Scientist: The starting design is a nanobody against an RNase H type-1 domain-containing protein from Quercus. How does it sit?

Target sequence: MEDVGLMVTTAWGIWTNRNEVRHGKSRKPASVLVGWTKELLENFVMANHSTRPFKDPVEAIWQPPKPSWYKANTNGAVYTQQKETGIGVVIRDHHGEVVAALSKRIKAPLGAVEVEAKAMEEGVRFAWEMGIRDCLFESDSLTVVNAMQRRIEPPSSIINVINGSLSQLYRFREVNFSHVGRSGNKAAHTLAQFAKSVPDQHAWVEEILDCIEGLVAQDVM

Starting nanobody: QVQLQESGGGLVQAGGSLRLSCAASERLDDFAAMGWFRQGPGKEREFAAAIGLYSGILYYADSVKGRFTISRDNDKNTVYLQMNSLKPDDTAVYYCAAGDSARFGRRYDPSEVDYWGQGTQVTVSS

The predicted pose of the binder on its target:
Amino acid sequence: MEDVGLMVTTAWGIWTNRNEVRHGKSRKPASVLVGWTKELLENFVMANHSTRPFKDPVEAIWQPPKPSWYKANTNGAVYTQQKETGIGVVIRDHHGEVVAALSKRIKAPLGAVEVEAKAMEEGVRFAWEMGIRDCLFESDSLTVVNAMQRRIEPPSSIINVINGSLSQLYRFREVNFSHVGRSGNKAAHTLAQFAKSVPDQHAWVEEILDCIEGLVAQDVM
Amino acid sequence: QVQLQESGGGLVQAGGSLRLSCAASERLDDFAAMGWFRQGPGKEREFAAAIGLYSGILYYADSVKGRFTISRDNDKNTVYLQMNSLKPDDTAVYYCAAGDSARFGRRYDPSEVDYWGQGTQVTVSS
Repeated sequence: MEDVGLMVTTAWGIWTNRNEVRHGKSRKPASVLVGWTKELLENFVMANHSTRPFKDPVEAIWQPPKPSWYKANTNGAVYTQQKETGIGVVIRDHHGEVVAALSKRIKAPLGAVEVEAKAMEEGVRFAWEMGIRDCLFESDSLTVVNAMQRRIEPPSSIINVINGSLSQLYRFREVNFSHVGRSGNKAAHTLAQFAKSVPDQHAWVEEILDCIEGLVAQDVM
Repeated sequence: QVQLQESGGGLVQAGGSLRLSCAASERLDDFAAMGWFRQGPGKEREFAAAIGLYSGILYYADSVKGRFTISRDNDKNTVYLQMNSLKPDDTAVYYCAAGDSARFGRRYDPSEVDYWGQGTQVTVSS
């Protein structure tokens, strides 16, 4: 029921905001908290009202975010031979310049959709940790994007990861999600593949990344 | 009110080691990052090391990479800086720092730190 969903989501947001204030973190204004909660409920109603998932047009090329926003591209990779997986995150400003990037090895044999959901989760956490508060998260996994937009109920294998990611969004001022074709997500994919070469994880903060430098340059052409 | 208390500074000969501790009055989970800055004689305060408290990612200045190791103990609300192979150039007041970003303003800028400790002196003699 719509009213129950709003009440539960609003209560969670209020509880979390009070808990952060008690522990010395910045609190969100009440109007922002309510607006964020209403947006989540509206997306939930859209996903549950229709039996047909909403599909955005497939974007063949990467597009920069609007001014004052950042775009975080996420991707997962499965290493079948090693029985491991990896994730890549690249965060860029409205000029297409990299402000942070992450490559993380996961020593577990996740499936394809599971690693993409995990990559989105890591992207959300990493963006917040990097001080980003206005962010467009982008994946080439339509299932993960639709689940984060609440247009579908997530598959059971990723429902906990998706719900965990959604529970972190209140920490941001503004958040959106978009889908891009694989050709527009090459930088994140390269970082996901690079993760097999790191012992655990590696982050780049406002540094030139040799392995994706050409791909980042191509994305802004 | 967040309070950060450093300990473990002192005098050490070049090539020696020290371990700094920073105890926080809050749970470590309440911060995006904690870390260490240092200020040498006549110099500006500069970044040394940080840990992203959600990710566990470790960040080091080039001048300390390979010699310093940052770590944490969530149960004690404490972050540590293990300093090995110390050089006279490492002589500084070391400040514990915490904040809402592991980037401390994207460029490890001390003006972007939300909470500072009072500092502990490390002196490395030749």

Colleague: Nothing here has been made or measured, so every structure and binding effect is a prediction. Numbering is sequential along each chain, not an antibody scheme.

The nanobody gathers around Glu129 on a target helix, with its own Tyr54, Ser55 and Ala102 all hydrogen bonding to that residue. In CDR2, its Ile57 and Tyr59 cover a neighboring hydrophobic patch. In CDR3, its Arg103 and Arg107 form salt bridges with target Glu206.

Scientist: What about replacing aspartate 30 with glutamate and alanine 102 with proline?

Colleague: Asp30 has no lasting target contact, while Ala102 rests against target Glu129 and shares a backbone hydrogen bond with it. This mutant is predicted to bind far worse, with no reliable pose. Proline lacks a backbone NH and restricts the loop, making it the likelier cause, though the replacements are not separated.

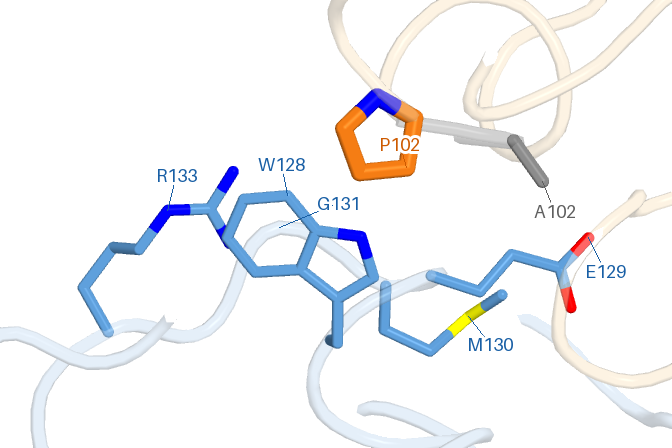
Alanine 102 to proline near target Glu129 and Met130, with the old side chain gray, the new one orange and target residues blue. Only one of the repeated predictions is pictured each time, with dashes for its possible hydrogen bonds; the text follows the consensus of the predictions, so the two can differ.

Scientist: And tyrosine 54 to aspartate with serine 55 to asparagine?

Colleague: Tyr54 lies against target Trp128 and hydrogen bonds to Glu129 and Arg171. Ser55 bonds to target Glu129 and Gln201. Predicted affinity is much lower, and the placement becomes uncertain. Losing the ring, adding negative charge near Glu129 and crowding the serine's position could each contribute.

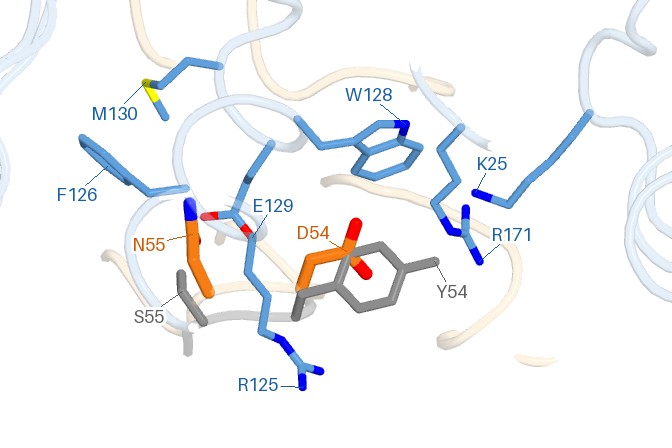
Tyrosine 54 to aspartate and serine 55 to asparagine, overlaid on the earlier pose near target Trp128, Glu129 and Arg171.

Scientist: Suppose we change aspartate 30 to alanine, isoleucine 57 to glycine and arginine 106 to leucine.

Colleague: Asp30 holds nothing steadily, and Arg106 only grazes target Glu206, but Ile57 covers target Phe126, Gln201 and Ala203. The mutant is a poorer predicted binder and has no trustworthy pose. Glycine would leave that patch bare, a plausible cost, although losing the arginine's charge may matter too.

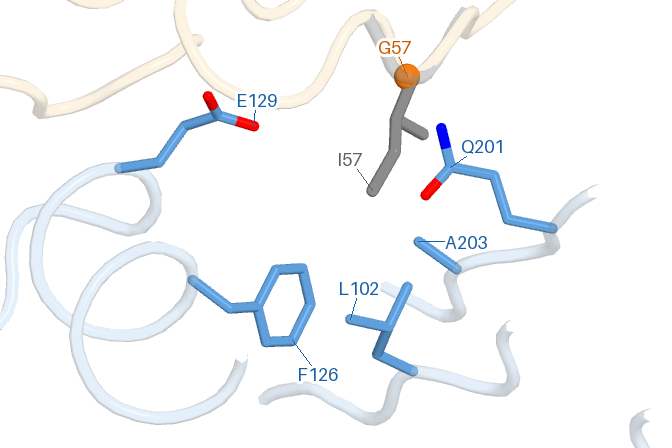
Isoleucine 57 to glycine, overlaid on the earlier pose near target Phe126, Gln201 and Ala203.

Scientist: What does aspartate 100 to glutamate do alone?

Colleague: Asp100 makes a backbone hydrogen bond with target Arg133. Predicted affinity is essentially unchanged, so the starting design remains the current lead. Glutamate keeps that bond and the same charge, and its extra length apparently matters little.

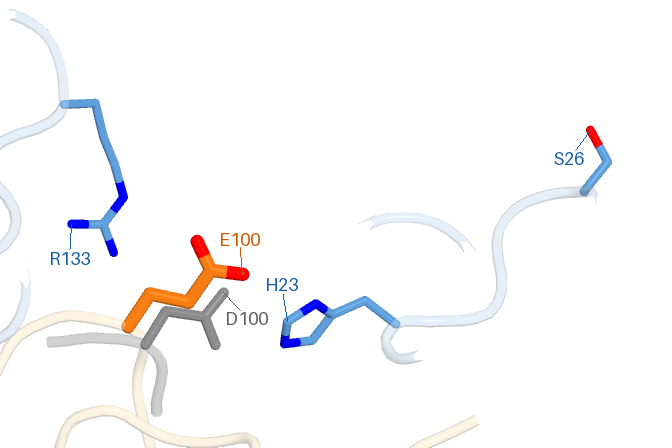
Aspartate 100 to glutamate beside target Arg133.

Scientist: How about glycine 52 to lysine?

Colleague: Gly52 just brushes target Glu129. The mutant is expected to be a much weaker binder, and no clear pose emerges. Lysine beside glutamate sounds attractive, but there is probably no room for so long a side chain beneath the loop.

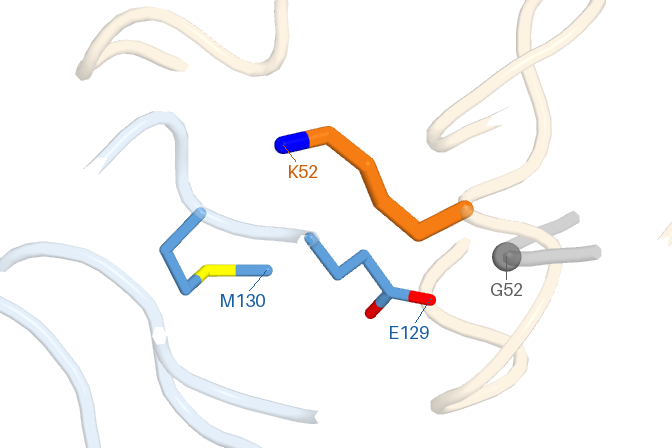
Glycine 52 to lysine near target Glu129 and Met130.

Scientist: Take tyrosine 54 to phenylalanine, serine 101 to lysine and tyrosine 115 to histidine together.

Colleague: Tyr54 contacts target Trp128, Glu129 and Arg171, Ser101 hydrogen bonds to the backbone of target Met130, and Tyr115 has no regular partner. This combination is predicted to bind far worse, without a dependable pose. Phenylalanine keeps the ring but drops the hydroxyl, while lysine puts bulk where a small residue meets the target backbone. I suspect the bulk, but the effects cannot be untangled.

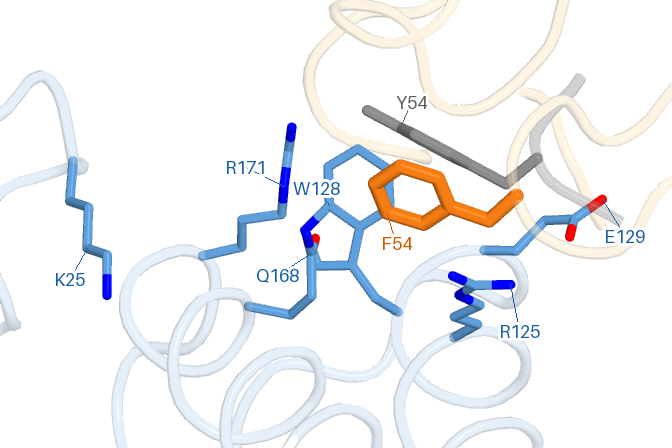
Tyrosine 54 to phenylalanine near target Trp128, Glu129 and Arg171.

Scientist: What happens with glycine 52 to serine?

Colleague: Again the glycine is only lightly against target Glu129. Predicted affinity is lower, though the drop is smaller than with lysine, and the pose is unresolved. Perhaps this tight spot accommodates a polar hydroxyl poorly.

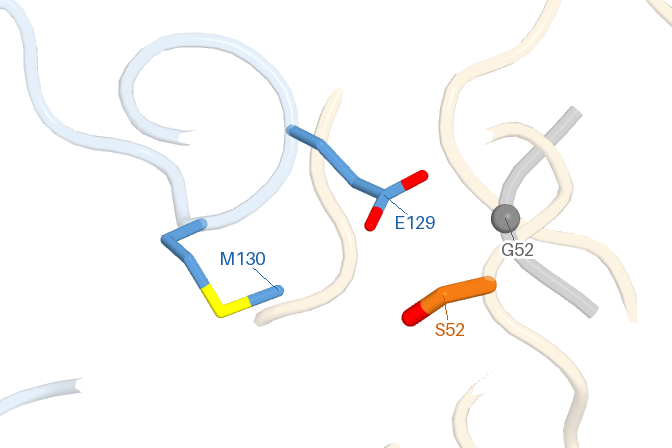
Glycine 52 to serine near target Glu129 and Met130.

Scientist: And the same replacement nearby, glycine 56 to serine?

Colleague: Gly56 skims target Gln201. The mutant is predicted to bind about as well as the current lead and is not kept. Ser56 finds no stable partner, suggesting that it points away. The binder's Tyr54 picks up target Arg125, and its Arg106 picks up Val205, with no net benefit.

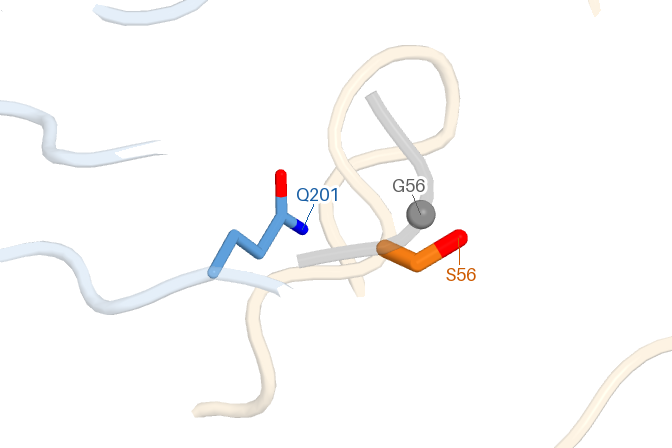
Glycine 56 to serine beside target Gln201.

Scientist: What of phenylalanine 31 to tyrosine, leucine 53 to arginine and arginine 106 to asparagine?

Colleague: Phe31 stays off the target, while Leu53 and Arg106 make glancing contact with target Glu129 and Glu206, respectively. This mutant is expected to be a weaker binder. The new residues engage no more than the old ones, although the binder's Ser101 gains a hydrogen bond to the Glu129 backbone. The contacts don't explain the decline, but removing positive charge near Glu206 is one possibility.

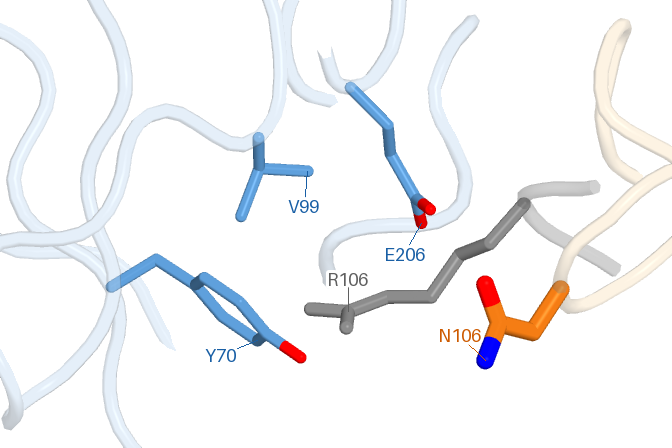
Arginine 106 to asparagine near target Glu206.

Scientist: How does glutamate 26 to tyrosine fare?

Colleague: Glu26, in CDR1, has no persistent target contact. Predicted affinity stays about level, and the current lead stands. The tyrosine makes no persistent contact either, so the position probably lies outside the interface.

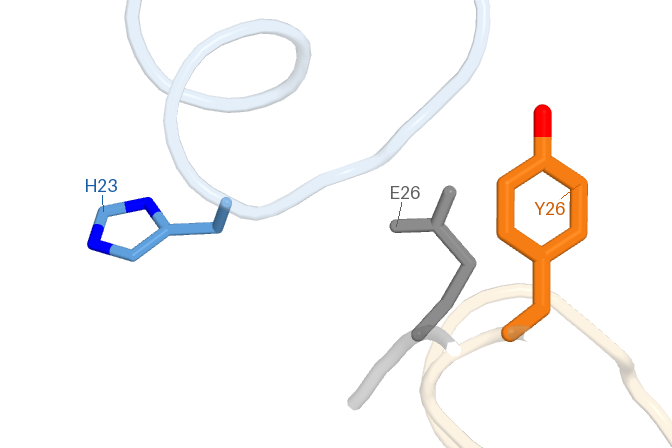
Glutamate 26 to tyrosine, with target His23.

Scientist: Consider glycine 52 to lysine, tyrosine 54 to serine and tyrosine 115 to phenylalanine.

Colleague: Gly52 borders target Glu129, Tyr54 spans target Trp128, Glu129 and Arg171, and Tyr115 is away from the contact surface. The result is a far poorer predicted binder with no settled pose. Lys52 alone already has a similar effect, so this says little about the tyrosines. Shrinking position 54 evidently does not rescue it.

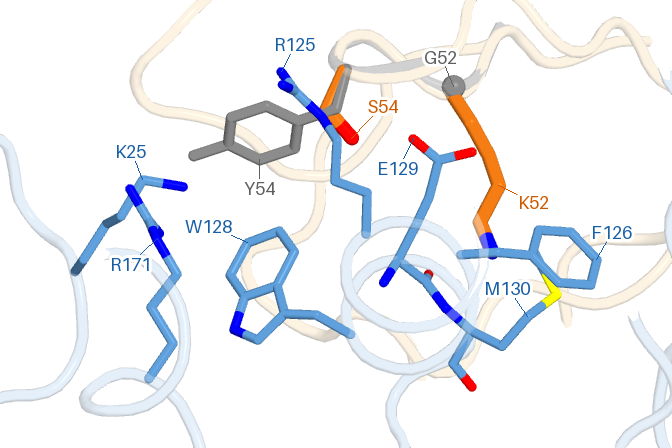
Tyrosine 54 to serine and glycine 52 to lysine, overlaid on the earlier pose near target Trp128, Glu129 and Arg171.

Scientist: What about alanine 32 to histidine, glycine 52 to alanine and tyrosine 108 to threonine?

Colleague: Ala32 sits against target Trp128, while Gly52 and Tyr108 lightly touch target Glu129 and Val205, respectively. Predicted affinity is much lower, with no convincing placement. Histidine may collide with the tryptophan, or the loop may need Tyr108 for support. No single replacement can be blamed.

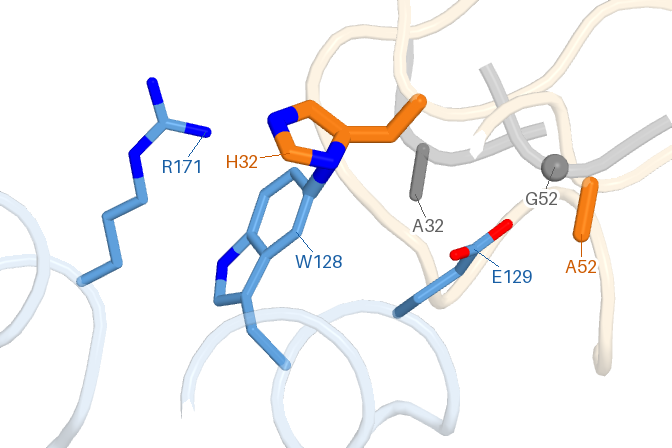
Alanine 32 to histidine and glycine 52 to alanine near target Trp128, Glu129 and Arg171.

Scientist: And tyrosine 59 to glutamine with glutamate 112 to tyrosine?

Colleague: Tyr59 leans on target Val205, and Glu112 has no steady partner. This mutant is predicted to bind better and becomes the current lead, with both replacements carried forward. Gln59 only brushes Val205, Tyr112 stays off the target, and the binder's Ile57 loses contact with target Gln201. These contacts don't account for the gain, which might come from a change in loop shape or charge.

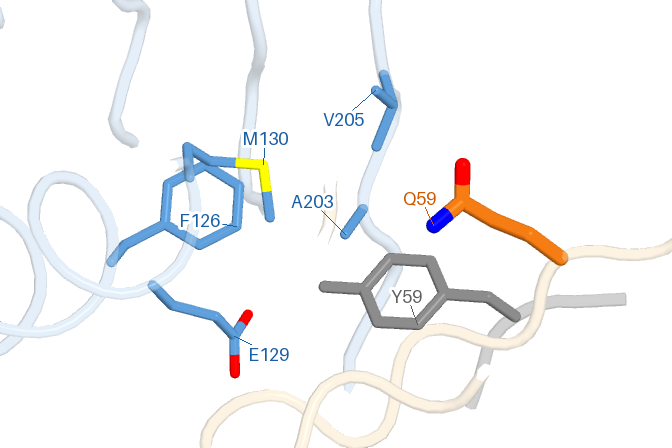
Tyrosine 59 to glutamine near target Ala203 and Val205.

Scientist: On that background, what do leucine 28 to threonine, glycine 52 to alanine and aspartate 100 to glutamate do?

Colleague: Leu28 has no regular contact, Gly52 grazes target Glu129, and Asp100 makes its backbone bond with target Arg133. The mutant is expected to be a stronger binder, so all three enter the current lead. Each new residue behaves much like its predecessor, while the binder's Ala102 shifts its packing from target Glu129 to Met130.

Glu100 was neutral alone in the starting design, which hints at the other two without proving either. Position 52 can evidently take a methyl group, which may steady the loop, so Ala52 probably does not explain the decline in the mutant with His32.

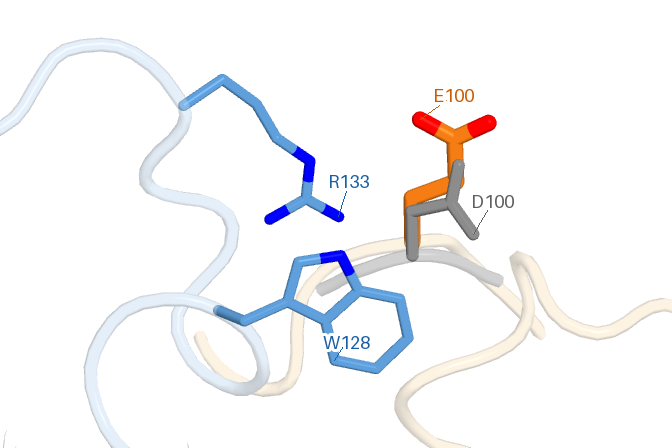
Aspartate 100 to glutamate near target Trp128 and Arg133.

Scientist: What happens with arginine 103 to aspartate?

Colleague: In the current lead, Arg103 lies across target Met130, Val205 and Glu206, hydrogen bonds to the Met130 backbone and forms a salt bridge with Glu206. Predicted affinity is higher, and this mutant becomes the current lead.

The pose shifts, leaving Asp103 just touching target Met130 and Gly131. The binder's Asp30 gains a salt bridge with target Arg171, and its Leu53 and Tyr54 gain backbone hydrogen bonds with target Glu129 and Gln201, respectively. Meanwhile its Ser101 and Ala102 lose contacts with Met130, and its Gln59 loses Val205. The long arginine may have been propping the nanobody away from a better fit for CDR1 and CDR2.

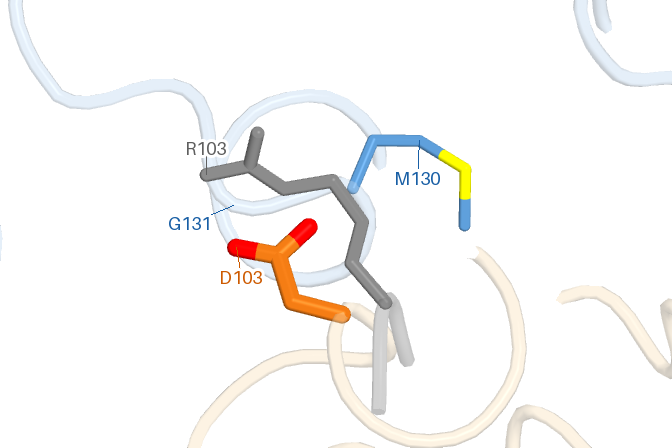
Arginine 103 to aspartate near target Met130 and Gly131, with the previous binder overlaid on the new pose.

Scientist: And serine 101 to threonine?

Colleague: Ser101 now sits in light contact with target Trp128, Glu129, Gly131 and Arg133. The mutant is predicted to bind far worse and is not kept. Thr101 presses against Gly131, so its extra methyl may wedge the loop away from a close backbone fit.

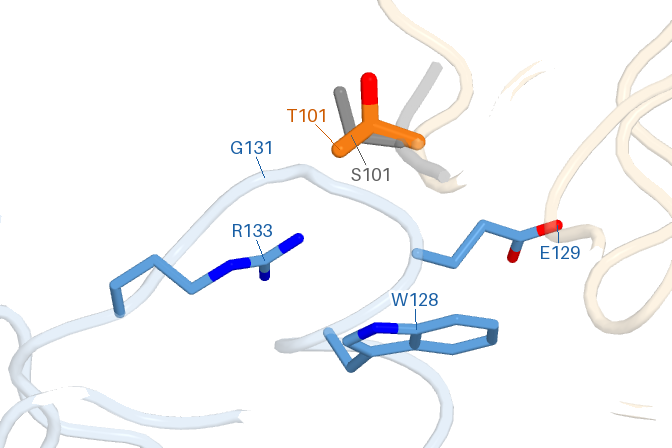
Serine 101 to threonine among target Trp128, Glu129, Gly131 and Arg133.

Scientist: Which design is best overall?

Colleague: The one carrying Thr28, Ala52, Gln59, Glu100, Asp103 and Tyr112. It is a far better predicted binder than the start, with a confidently modelled interface.

Final nanobody: QVQLQESGGGLVQAGGSLRLSCAASERTDDFAAMGWFRQGPGKEREFAAAIALYSGILQYADSVKGRFTISRDNDKNTVYLQMNSLKPDDTAVYYCAAGESADFGRRYDPSYVDYWGQGTQVTVSS

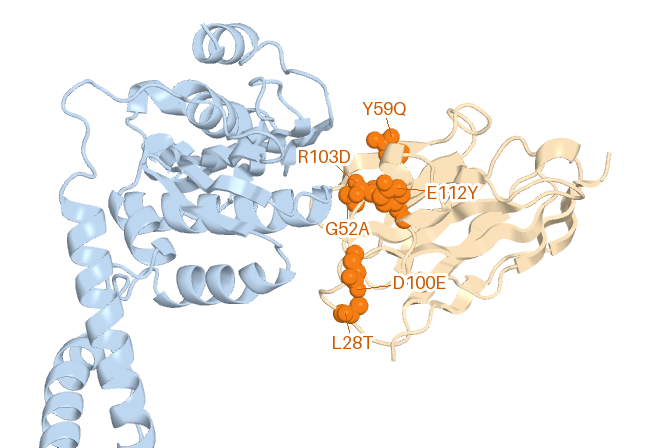
The final complex, with the target pale blue, the binder pale orange and side chains that differ from the start as orange spheres.

Scientist: So what does this target want from a binder?

Colleague: The predictions favor a close fit around target Glu129, with backbone hydrogen bonds from binder positions 53, 54, 55 and 102, plus one from the Ser55 hydroxyl. They favor an aromatic residue at binder position 54 against target Arg125 and Trp128, and a hydrophobic one at 57 over target Phe126, Met130, Ala203 and Val205, though both were changed only in combinations.

At the edges, the binder's Asp30 pairs with target Arg171, its Arg106 pairs with target Glu206, and its Glu100 makes backbone bonds with target Trp128 and Arg133. At binder position 103, aspartate is preferred to arginine despite the arginine's many contacts.

Where the binder comes closest, the predictions favor small side chains: alanine or glycine at 52, serine at 101, and probably alanine at 32 and 102. They argue against lysine or serine at 52, even one extra methyl at 101 and, less certainly, proline at 102.